# Computational notebook: a minibinder against a DUF427 domain-containing protein from Myxococcia

Target sequence: MAWEAFPEHRIEIDAQPIGLRVLHDGRILAETTRGLLLREGHYPPVVYIPREDVRMTRLARSDHSTHCPFKGDASYYDVRDDPEATRIAWSYETPFDQMSAIRNHLAFYTDRLTTEALRVESAGAGRGAESQRG

Starting binder sequence: GFSGSIDGIYVEVDYLGDGRYRVNVLFRNKKKELIQINLKVLLKDDILTINMYAFPKKSSAPSDAEPVVPKETKTIKLSELKDYVEEIIEKTQ

The two are predicted to dock like this:
Amino acid sequence: MAWEAFPEHRIEIDAQPIGLRVLHDGRILAETTRGLLLREGHYPPVVYIPREDVRMTRLARSDHSTHCPFKGDASYYDVRDDPEATRIAWSYETPFDQMSAIRNHLAFYTDRLTTEALRVESAGAGRGAESQRG
Amino acid sequence: GFSGSIDGIYVEVDYLGDGRYRVNVLFRNKKKELIQINLKVLLKDDILTINMYAFPKKSSAPSDAEPVVPKETKTIKLSELKDYVEEIIEKTQ
Repeated sequence: MAWEAFPEHRIEIDAQPIGLRVLHDGRILAETTRGLLLREGHYPPVVYIPREDVRMTRLARSDHSTHCPFKGDASYYDVRDDPEATRIAWSYETPFDQMSAIRNHLAFYTDRLTTEALRVESAGAGRGAESQRG
Repeated sequence: GFSGSIDGIYVEVDYLGDGRYRVNVLFRNKKKELIQINLKVLLKDDILTINMYAFPKKSSAPSDAEPVVPKETKTIKLSELKDYVEEIIEKTQ
């Protein structure tokens, strides 16, 4: 396994959840305050969004797949009924045990979409979303 | 699937059916960066048709998502596979 071959390779998830909204053509594809900020080596971080916070009815499962030797097989999703917005998200639906935290999560290619940061609320505090155009 | 390491080079091979294989090669270059090479291979009559997708890996996001055109397509004899892999590794040092 790649984990045994490269034990110094670090994939870590921040303890603090991240708030994020993902949009395409002004329509929400995902909105979460429980995003997982994944850090891997020196790569830019990636947000994994719980599947229940994704508007799955606005997405269509692709037959495309790839493999990561550290995470497992990635499934891909298109924006439903938009032939120019294909493979804009991925999910490790059966990740290796070391990556079980991202099971049932989707990540998005944010350079092809619009994102807005959301404020993560403290328990019981209740704060409004912070909006930005990205 | 099959996997193994020799001299710091890790290789994974998965059979995809119809003579098609996925080959992942991982190693650290001279700068200690982790390099991942993704190959999609068709084997027919001792001839390999090899599509090599984006490397070195520069993001945690999958780097070989379609409709990415392969960086290189090459046809070699099966007996030449070792030399081909060594050439790719050398190019990414």

Every structure and every binding effect reported here is a computed prediction, not a measurement.

## 1. A61D and P67Y

Two loop residues of the starting binder were exchanged together. Ala61 had packed against the target's Trp90 and Tyr109, while Pro67 had only come near the target's Arg87. The substitutions placed an acid at the first position and a large aromatic ring at the second.

Carrying A61D and P67Y, the binder was predicted to be about the same as the parent sequence, which was retained. Asp61 still lay against Trp90 and Tyr109, and Tyr67 found no lasting partner. Some neighboring contacts disappeared, including the backbone hydrogen bond from Pro62 to the target's Tyr109. The unchanged packing at position 61 may explain why so little shifted, though the pair was not separated.

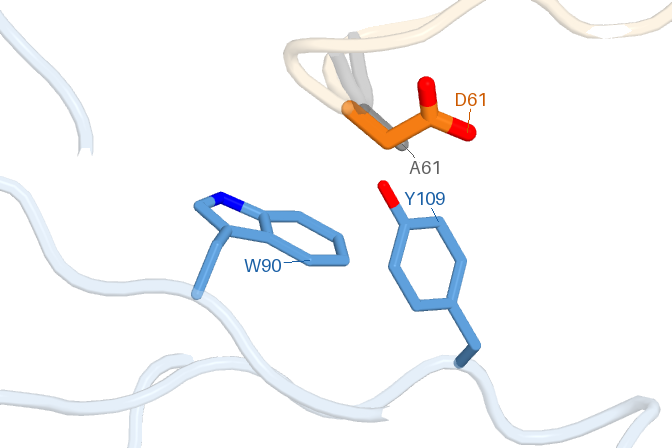
A61D in close-up, with the old side chain in gray, the new one in orange and the target's Trp90 and Tyr109 in blue. Only one of the repeated predictions is pictured each time, with dashes for its possible hydrogen bonds; the discussion ignores those that don't recur across predictions.

## 2. Y10V

Tyr10 sat on a binder strand and packed against the target's Met1, Ala2, Ala5 and Phe6. Its side chain also hydrogen-bonded to the backbone of Ala2. The substitution replaced this aromatic, hydroxyl-bearing residue with a small aliphatic one.

Flagging Y10V: predicted to be looser than the parent sequence, which stayed in place. The model gave no dependable placement for Val10, so its new contacts could not be read. Valine has no hydroxyl and much less surface than tyrosine, so the likely cost was both the hydrogen bond and part of the greasy contact.

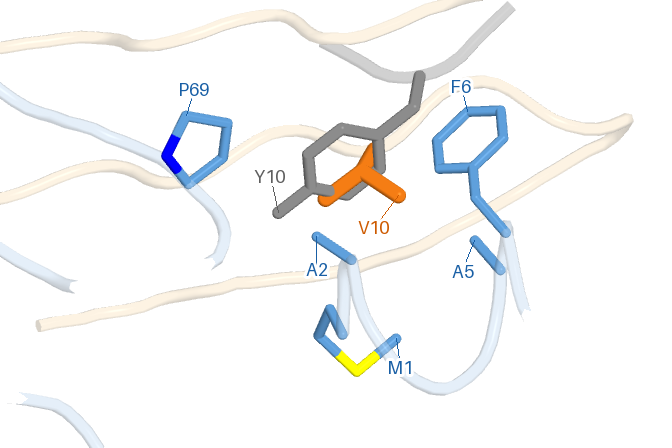
Y10V in close-up, with the target's Met1, Ala2, Ala5, Phe6 and Pro69.

## 3. N24D and L34F

Both positions lay on binder strands. Asn24 had packed on the target's Pro69, and Leu34 on a pocket edge formed by Phe6, His9 and Phe70. One substitution introduced a negative charge; the other exchanged an aliphatic side chain for an aromatic one.

For the N24D and L34F variant, the predicted binding affinity improved, and both substitutions were carried into the new parent sequence. Phe34 kept all three of Leu34's partners, while Asp24 moved away from Pro69 and came only loosely near the target's His67. A larger aromatic surface among aromatic neighbors was a plausible source of the gain, but this variant alone could not divide the credit.

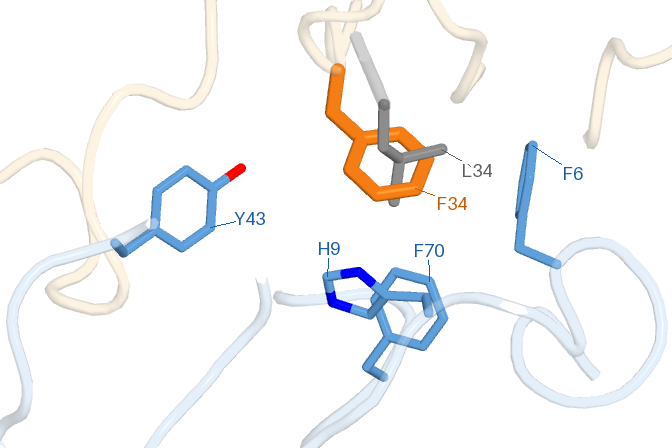
L34F in close-up, with the target's Phe6, His9, Tyr43 and Phe70.

## 4. E12A and R28E

These two strand residues each made a polar contact. The binder's Glu12 hydrogen-bonded to the target's His67, and its Arg28 formed a salt bridge with the target's Glu8. The substitutions removed the first side chain's acid and reversed the charge of the second.

Predicted binding verdict, E12A and R28E in the binder: far worse. The parent sequence was kept. Neither new side chain was placed with confidence. Alanine cannot replace glutamate's side-chain hydrogen bond, and Glu28 would bring a negative charge toward the negative Glu8, so both changes probably hurt. Their separate shares remained unknown.

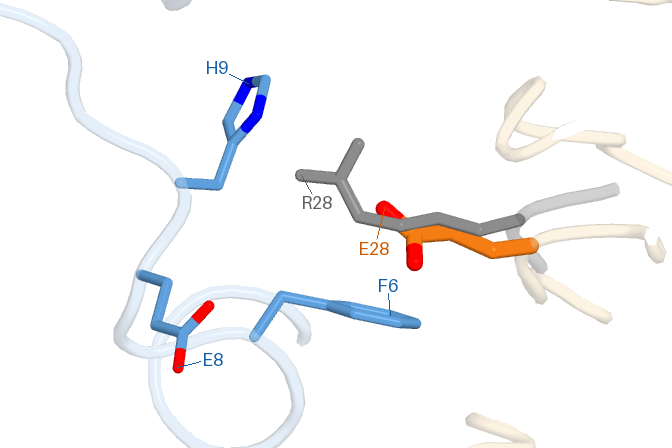
R28E in close-up, with the target's Phe6, Glu8 and His9.

## 5. K57R

Lys57 was in a binder loop, where its backbone hydrogen-bonded to the target's Tyr43. The substitution kept the positive charge but changed the amine to the broader guanidinium group of arginine.

Carrying K57R, the binder was predicted to be stronger than the parent sequence, and Arg57 was carried forward. The backbone bond to Tyr43 survived, and the new side chain formed a salt bridge with the target's Glu40. That added charge pairing probably outweighed two drawbacks: Arg57 lay close to the target's like-charged Lys71, and the binder's Ser63 lost a backbone hydrogen bond to Tyr76.

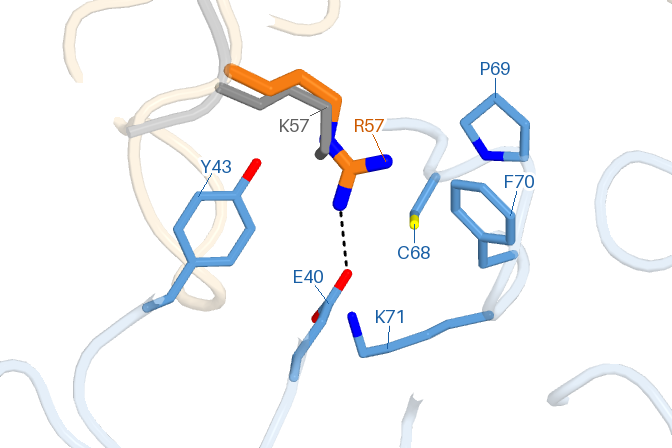
K57R in close-up, with the target's Glu40, Tyr43, Cys68, Pro69, Phe70 and Lys71.

## 6. F27L and K71E

Phe27, on a binder strand, had only slight contact with the target's Phe6. The binder's own Lys71, in a loop and not to be confused with the target's Lys71, had no lasting target contact. The substitutions trimmed an aromatic residue to an aliphatic one and turned a positive charge negative.

Flagging F27L and K71E: predicted to be tighter than the parent sequence, and both were carried forward. Leu27 still only grazed Phe6, Glu71 still had no steady partner, and the binder's Glu66 lost its packing on the target's Thr66. The contacts did not explain the improvement, nor did they show which substitution mattered.

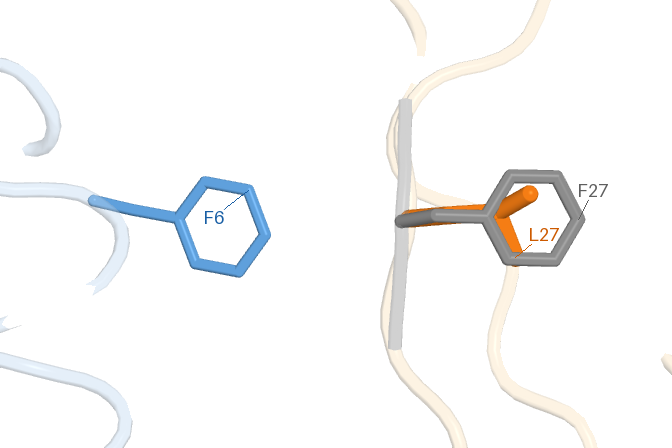
F27L in close-up, with the target's Phe6.

## 7. Y10V and E12A

This variant combined two substitutions already seen separately or in other company. In the parent sequence, Tyr10 still packed on Met1, Ala2, Ala5 and Phe6 and bonded to the backbone of Ala2. Glu12 still hydrogen-bonded to His67.

For the Y10V and E12A variant, the predicted binding affinity declined by a large margin, and the parent sequence was unchanged. Neither Val10 nor Ala12 had a trustworthy placement. Both replacements were smaller and lacked the polar groups of the originals, so loss of both anchors was the likely reason. Y10V alone had been predicted worse, but not far worse, which hinted at an added cost from E12A.

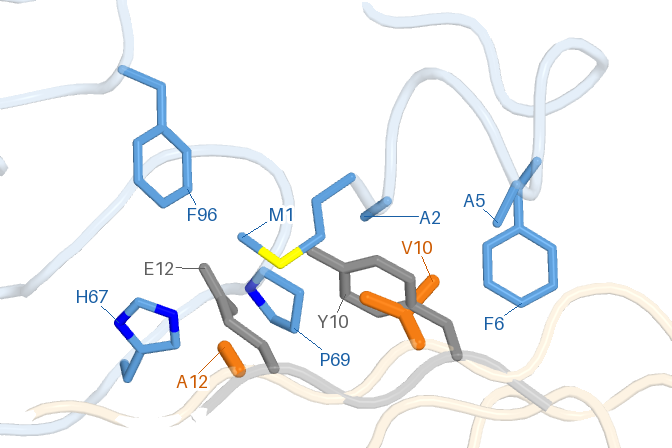
Y10V and E12A in close-up, with the target's Met1, Ala2, Ala5, Phe6, His67, Pro69 and Phe96.

## 8. Q36R and S60P

Gln36, on a binder strand, hydrogen-bonded through its side chain to the backbone of the target's His67 and packed on Pro69. Ser60, in a loop, hydrogen-bonded to the target's Glu40 and packed on Glu40 and Tyr43. The substitutions introduced a charged side chain at 36 and a rigid, nonpolar one at 60.

Predicted binding verdict, Q36R and S60P in the binder: far worse. The parent sequence remained. Arg36 preserved both of Gln36's contacts, whereas Pro60 left Glu40 and Tyr43 and merely neared the target's Asp111. The salt bridge from Arg57 to Glu40 also vanished. Proline's lack of a hydroxyl made S60P the more likely culprit, although the two were not tested apart here.

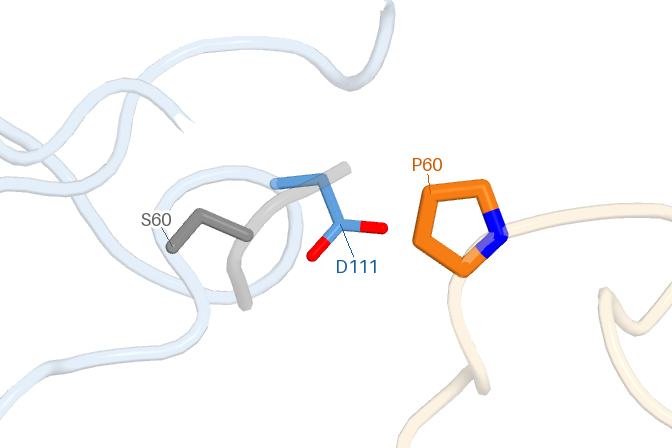
S60P in close-up, with the old binder laid onto the new pose and the target's Asp111.

## 9. E12F and P62Y

Glu12 again began with its hydrogen bond to His67. Pro62, in a binder loop, packed against the target's Tyr76 and Trp90, and its backbone hydrogen-bonded to Tyr109. Both substitutions brought in bulky aromatic rings.

Carrying E12F and P62Y, the binder was predicted to be far weaker than the parent sequence, which was kept. Neither ring was placed reliably. Phenylalanine could not supply glutamate's polar contact, and tyrosine was much larger than the compact proline it replaced. Either change could have contributed; the pair did not settle which.

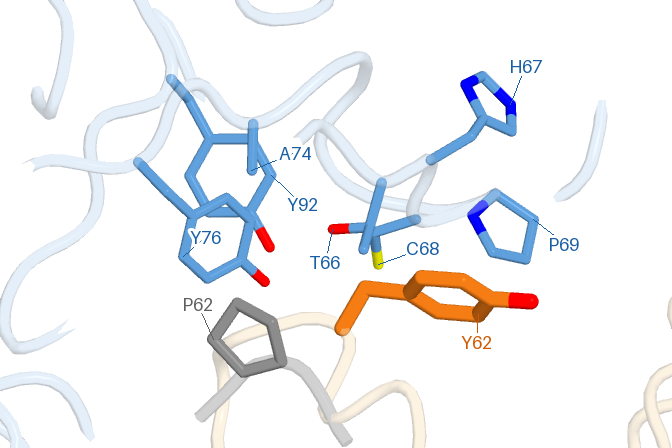
P62Y in close-up, with the target's Thr66, His67, Cys68, Pro69, Ala74, Tyr76 and Tyr92.

## 10. Q36N and R57S

Gln36 contacted the backbone of His67 and the ring of Pro69. Arg57 held its salt bridge to Glu40 and its backbone bond to Tyr43, with the target's Lys71 nearby. The substitutions shortened the amide side chain and replaced the charged one with a small hydroxyl.

Flagging Q36N and R57S: predicted to be far looser than the parent sequence, which stayed unchanged. Asn36 lost the bond to His67 and only approached Pro69. Ser57 kept the backbone bond to Tyr43 and added another hydrogen bond to that residue, but could not form a salt bridge with Glu40. Shorter reach at 36 and lost charge at 57 were both plausible causes.

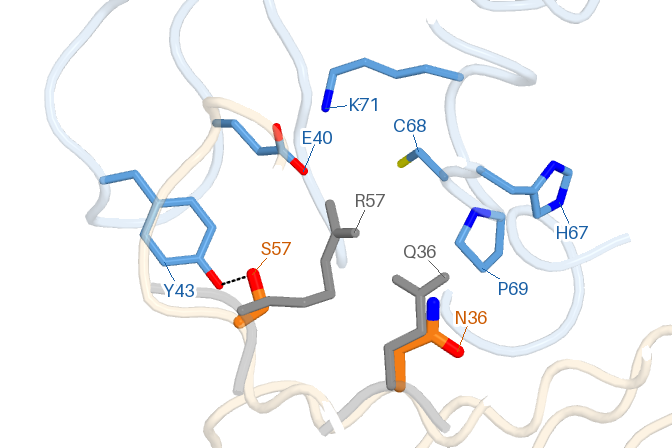
R57S and Q36N in close-up, with the target's Glu40, Tyr43, His67, Cys68, Pro69 and Lys71.

## 11. F34L

Phe34 packed on the target's Phe6, His9 and Phe70. This single substitution restored the original leucine at that strand position while leaving every other carried change in place.

For the F34L variant, the predicted binding affinity declined, and Phe34 was retained. Leu34 touched the same three residues, so the list of partners alone did not explain the drop. Leucine's smaller, nonaromatic surface probably suited them less well. Elsewhere, Tyr10 lost its hydrogen bond to the backbone of Ala2. The result supported Phe34 as a contributor to the gain seen with N24D and L34F.

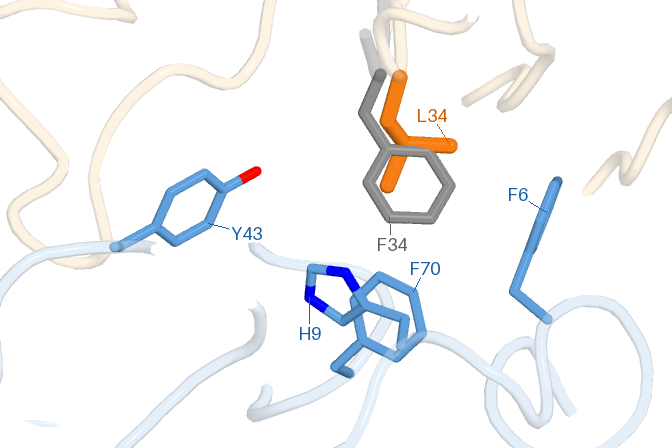
F34L in close-up, with the target's Phe6, His9, Tyr43 and Phe70.

## 12. Q36Y and R57D

The same two binder positions were altered again. Gln36 began with its bond to the backbone of His67 and its packing on Pro69; Arg57 began with its salt bridge to Glu40. The substitutions placed an aromatic ring at 36 and reversed the charge at 57.

Predicted binding verdict, Q36Y and R57D in the binder: far worse. The parent sequence was retained. Tyr36 still packed on Pro69 but lost the hydrogen bond, and Asp57 only skirted His42 and Tyr43. The binder's Arg22 also lost its salt bridge to the target's Asp73. A negative residue at 57 was poorly matched to Glu40, a likely but not isolated cause.

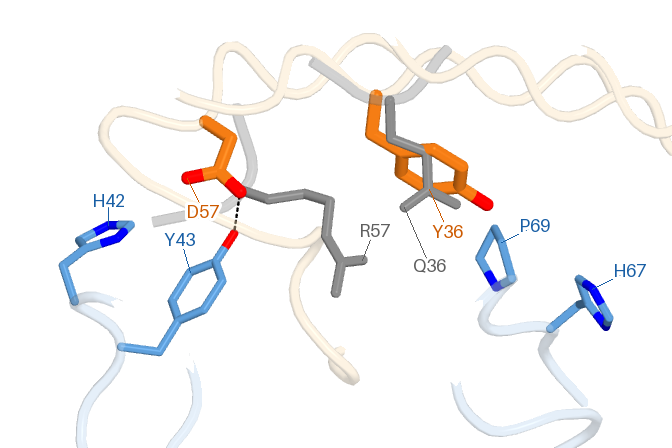
R57D and Q36Y in close-up, with the old binder laid onto the new pose and the target's His42, Tyr43, His67 and Pro69.

## 13. E12R and K58E

Glu12 hydrogen-bonded to His67, while Lys58, in a loop, had only slight contact with Tyr43. Both substitutions reversed charge.

Carrying E12R and K58E, the binder was predicted to be far weaker than the parent sequence, which remained in use. Arg12 passed near His67 and Phe96 without a firm contact, and Glu58 still only brushed Tyr43. Arg22 lost its hydrogen bond and packing at His67. Loss of the acid at position 12 was the likelier explanation, since position 58 had little contact either way.

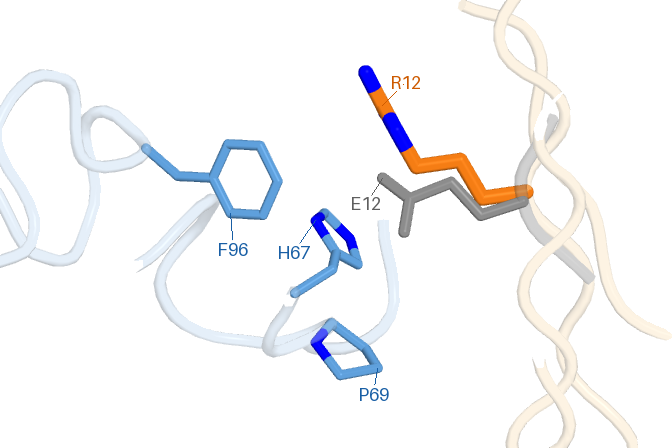
E12R in close-up, with the target's His67, Pro69 and Phe96.

## 14. D64P

Asp64 was in a binder loop and had no lasting target contact in the parent sequence. The substitution exchanged its charged side chain for a rigid, uncharged ring.

Flagging D64P: predicted to be indistinguishable from the parent sequence, which was kept. Pro64 also made no steady contact. The absence of a partner before and after fitted the flat result.

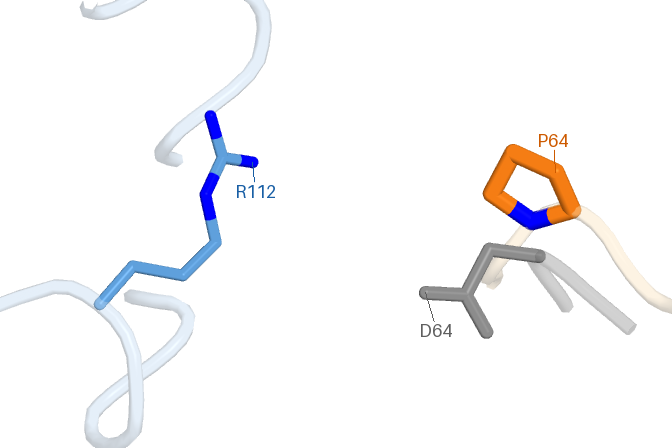
D64P in close-up, with the target's Arg112.

## 15. S60R

Ser60 hydrogen-bonded to Glu40 and packed on Glu40 and Tyr43. This single substitution replaced the small hydroxyl-bearing residue with a long, positively charged one.

For the S60R variant, the predicted binding affinity declined sharply, and Ser60 was retained. Arg60 only neared Tyr43 and Tyr109, leaving Glu40 despite its opposite charge. Ala61 lost its packing on Tyr109, and Pro62 lost its packing on Tyr76. Arginine's bulk probably disturbed this close-fitting loop.

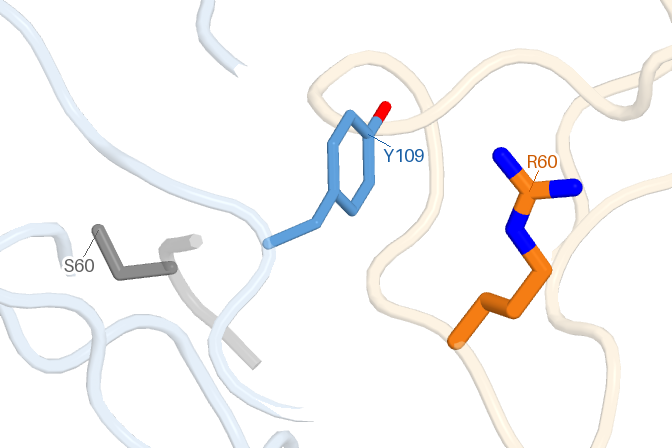
S60R in close-up, with the old binder laid onto the new pose and the target's Tyr109.

## 16. D24A and L26F

Asp24 packed on His67, and Leu26 on Phe6, Pro69 and Phe70. Both were on the same binder strand. The substitutions removed a charged side chain and enlarged an aliphatic one.

Predicted binding verdict, D24A and L26F in the binder: far worse. The parent sequence stood. Ala24 had no steady contact, while Phe26 kept Phe6 and Pro69 but lost Phe70. Arg22 lost its hydrogen bond to His67, and Gln36 its packing on Pro69. The larger ring may have fitted poorly at 26, but the joint test left the cause open.

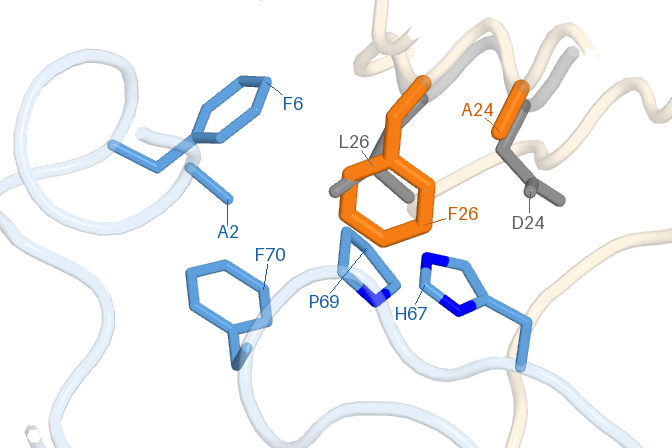
L26F and D24A in close-up, with the target's Ala2, Phe6, His67, Pro69 and Phe70.

## Final sequence and design lessons

The overall best was the parent sequence established by F27L and K71E, which also carried N24D, L34F and K57R. It was predicted to be a far stronger binder than the starting design.

Final binder sequence: GFSGSIDGIYVEVDYLGDGRYRVDVLLRNKKKEFIQINLKVLLKDDILTINMYAFPRKSSAPSDAEPVVPEETKTIKLSELKDYVEEIIEKTQ

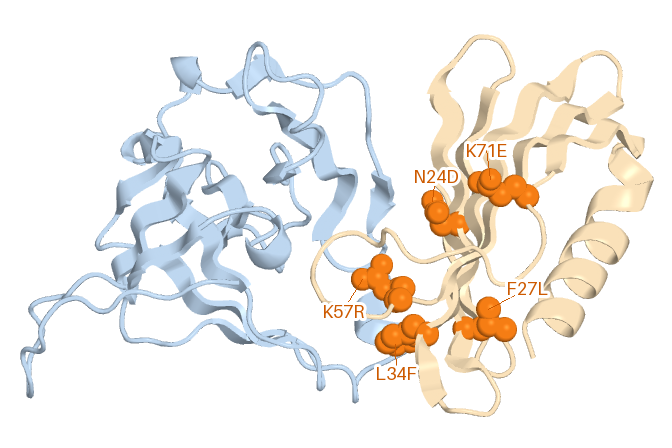
The whole final complex, with the target in pale blue, the binder in pale orange and the side chains that differ from the start as orange spheres.

The predictions favor a binder that meets this target's greasy patch with well-sized side chains. Tyr10 suits Met1, Ala2, Ala5 and Phe6, and an aromatic residue at 34 is favored over leucine beside Phe6, His9 and Phe70. Leu26 is the safer choice nearby, though the case against phenylalanine there came from a paired test.

The polar positions need matched partners. An acid at 12 is favored opposite His67: alanine, phenylalanine and arginine all appeared in far weaker predicted variants, always with another substitution. Arg28 suits Glu8, and Arg57 suits Glu40; acids at either position are best avoided. Gln36 is worth keeping for its contacts with His67 and Pro69, although its own contribution was never isolated.

In the loop, position 60 favors small, polar serine over arginine, and probably over proline. Compact Pro62 also looks preferable to tyrosine, with the same doubt about paired changes. Position 64 appears tolerant. The benefit of F27L with K71E remains unexplained, so it offers no general rule about either residue.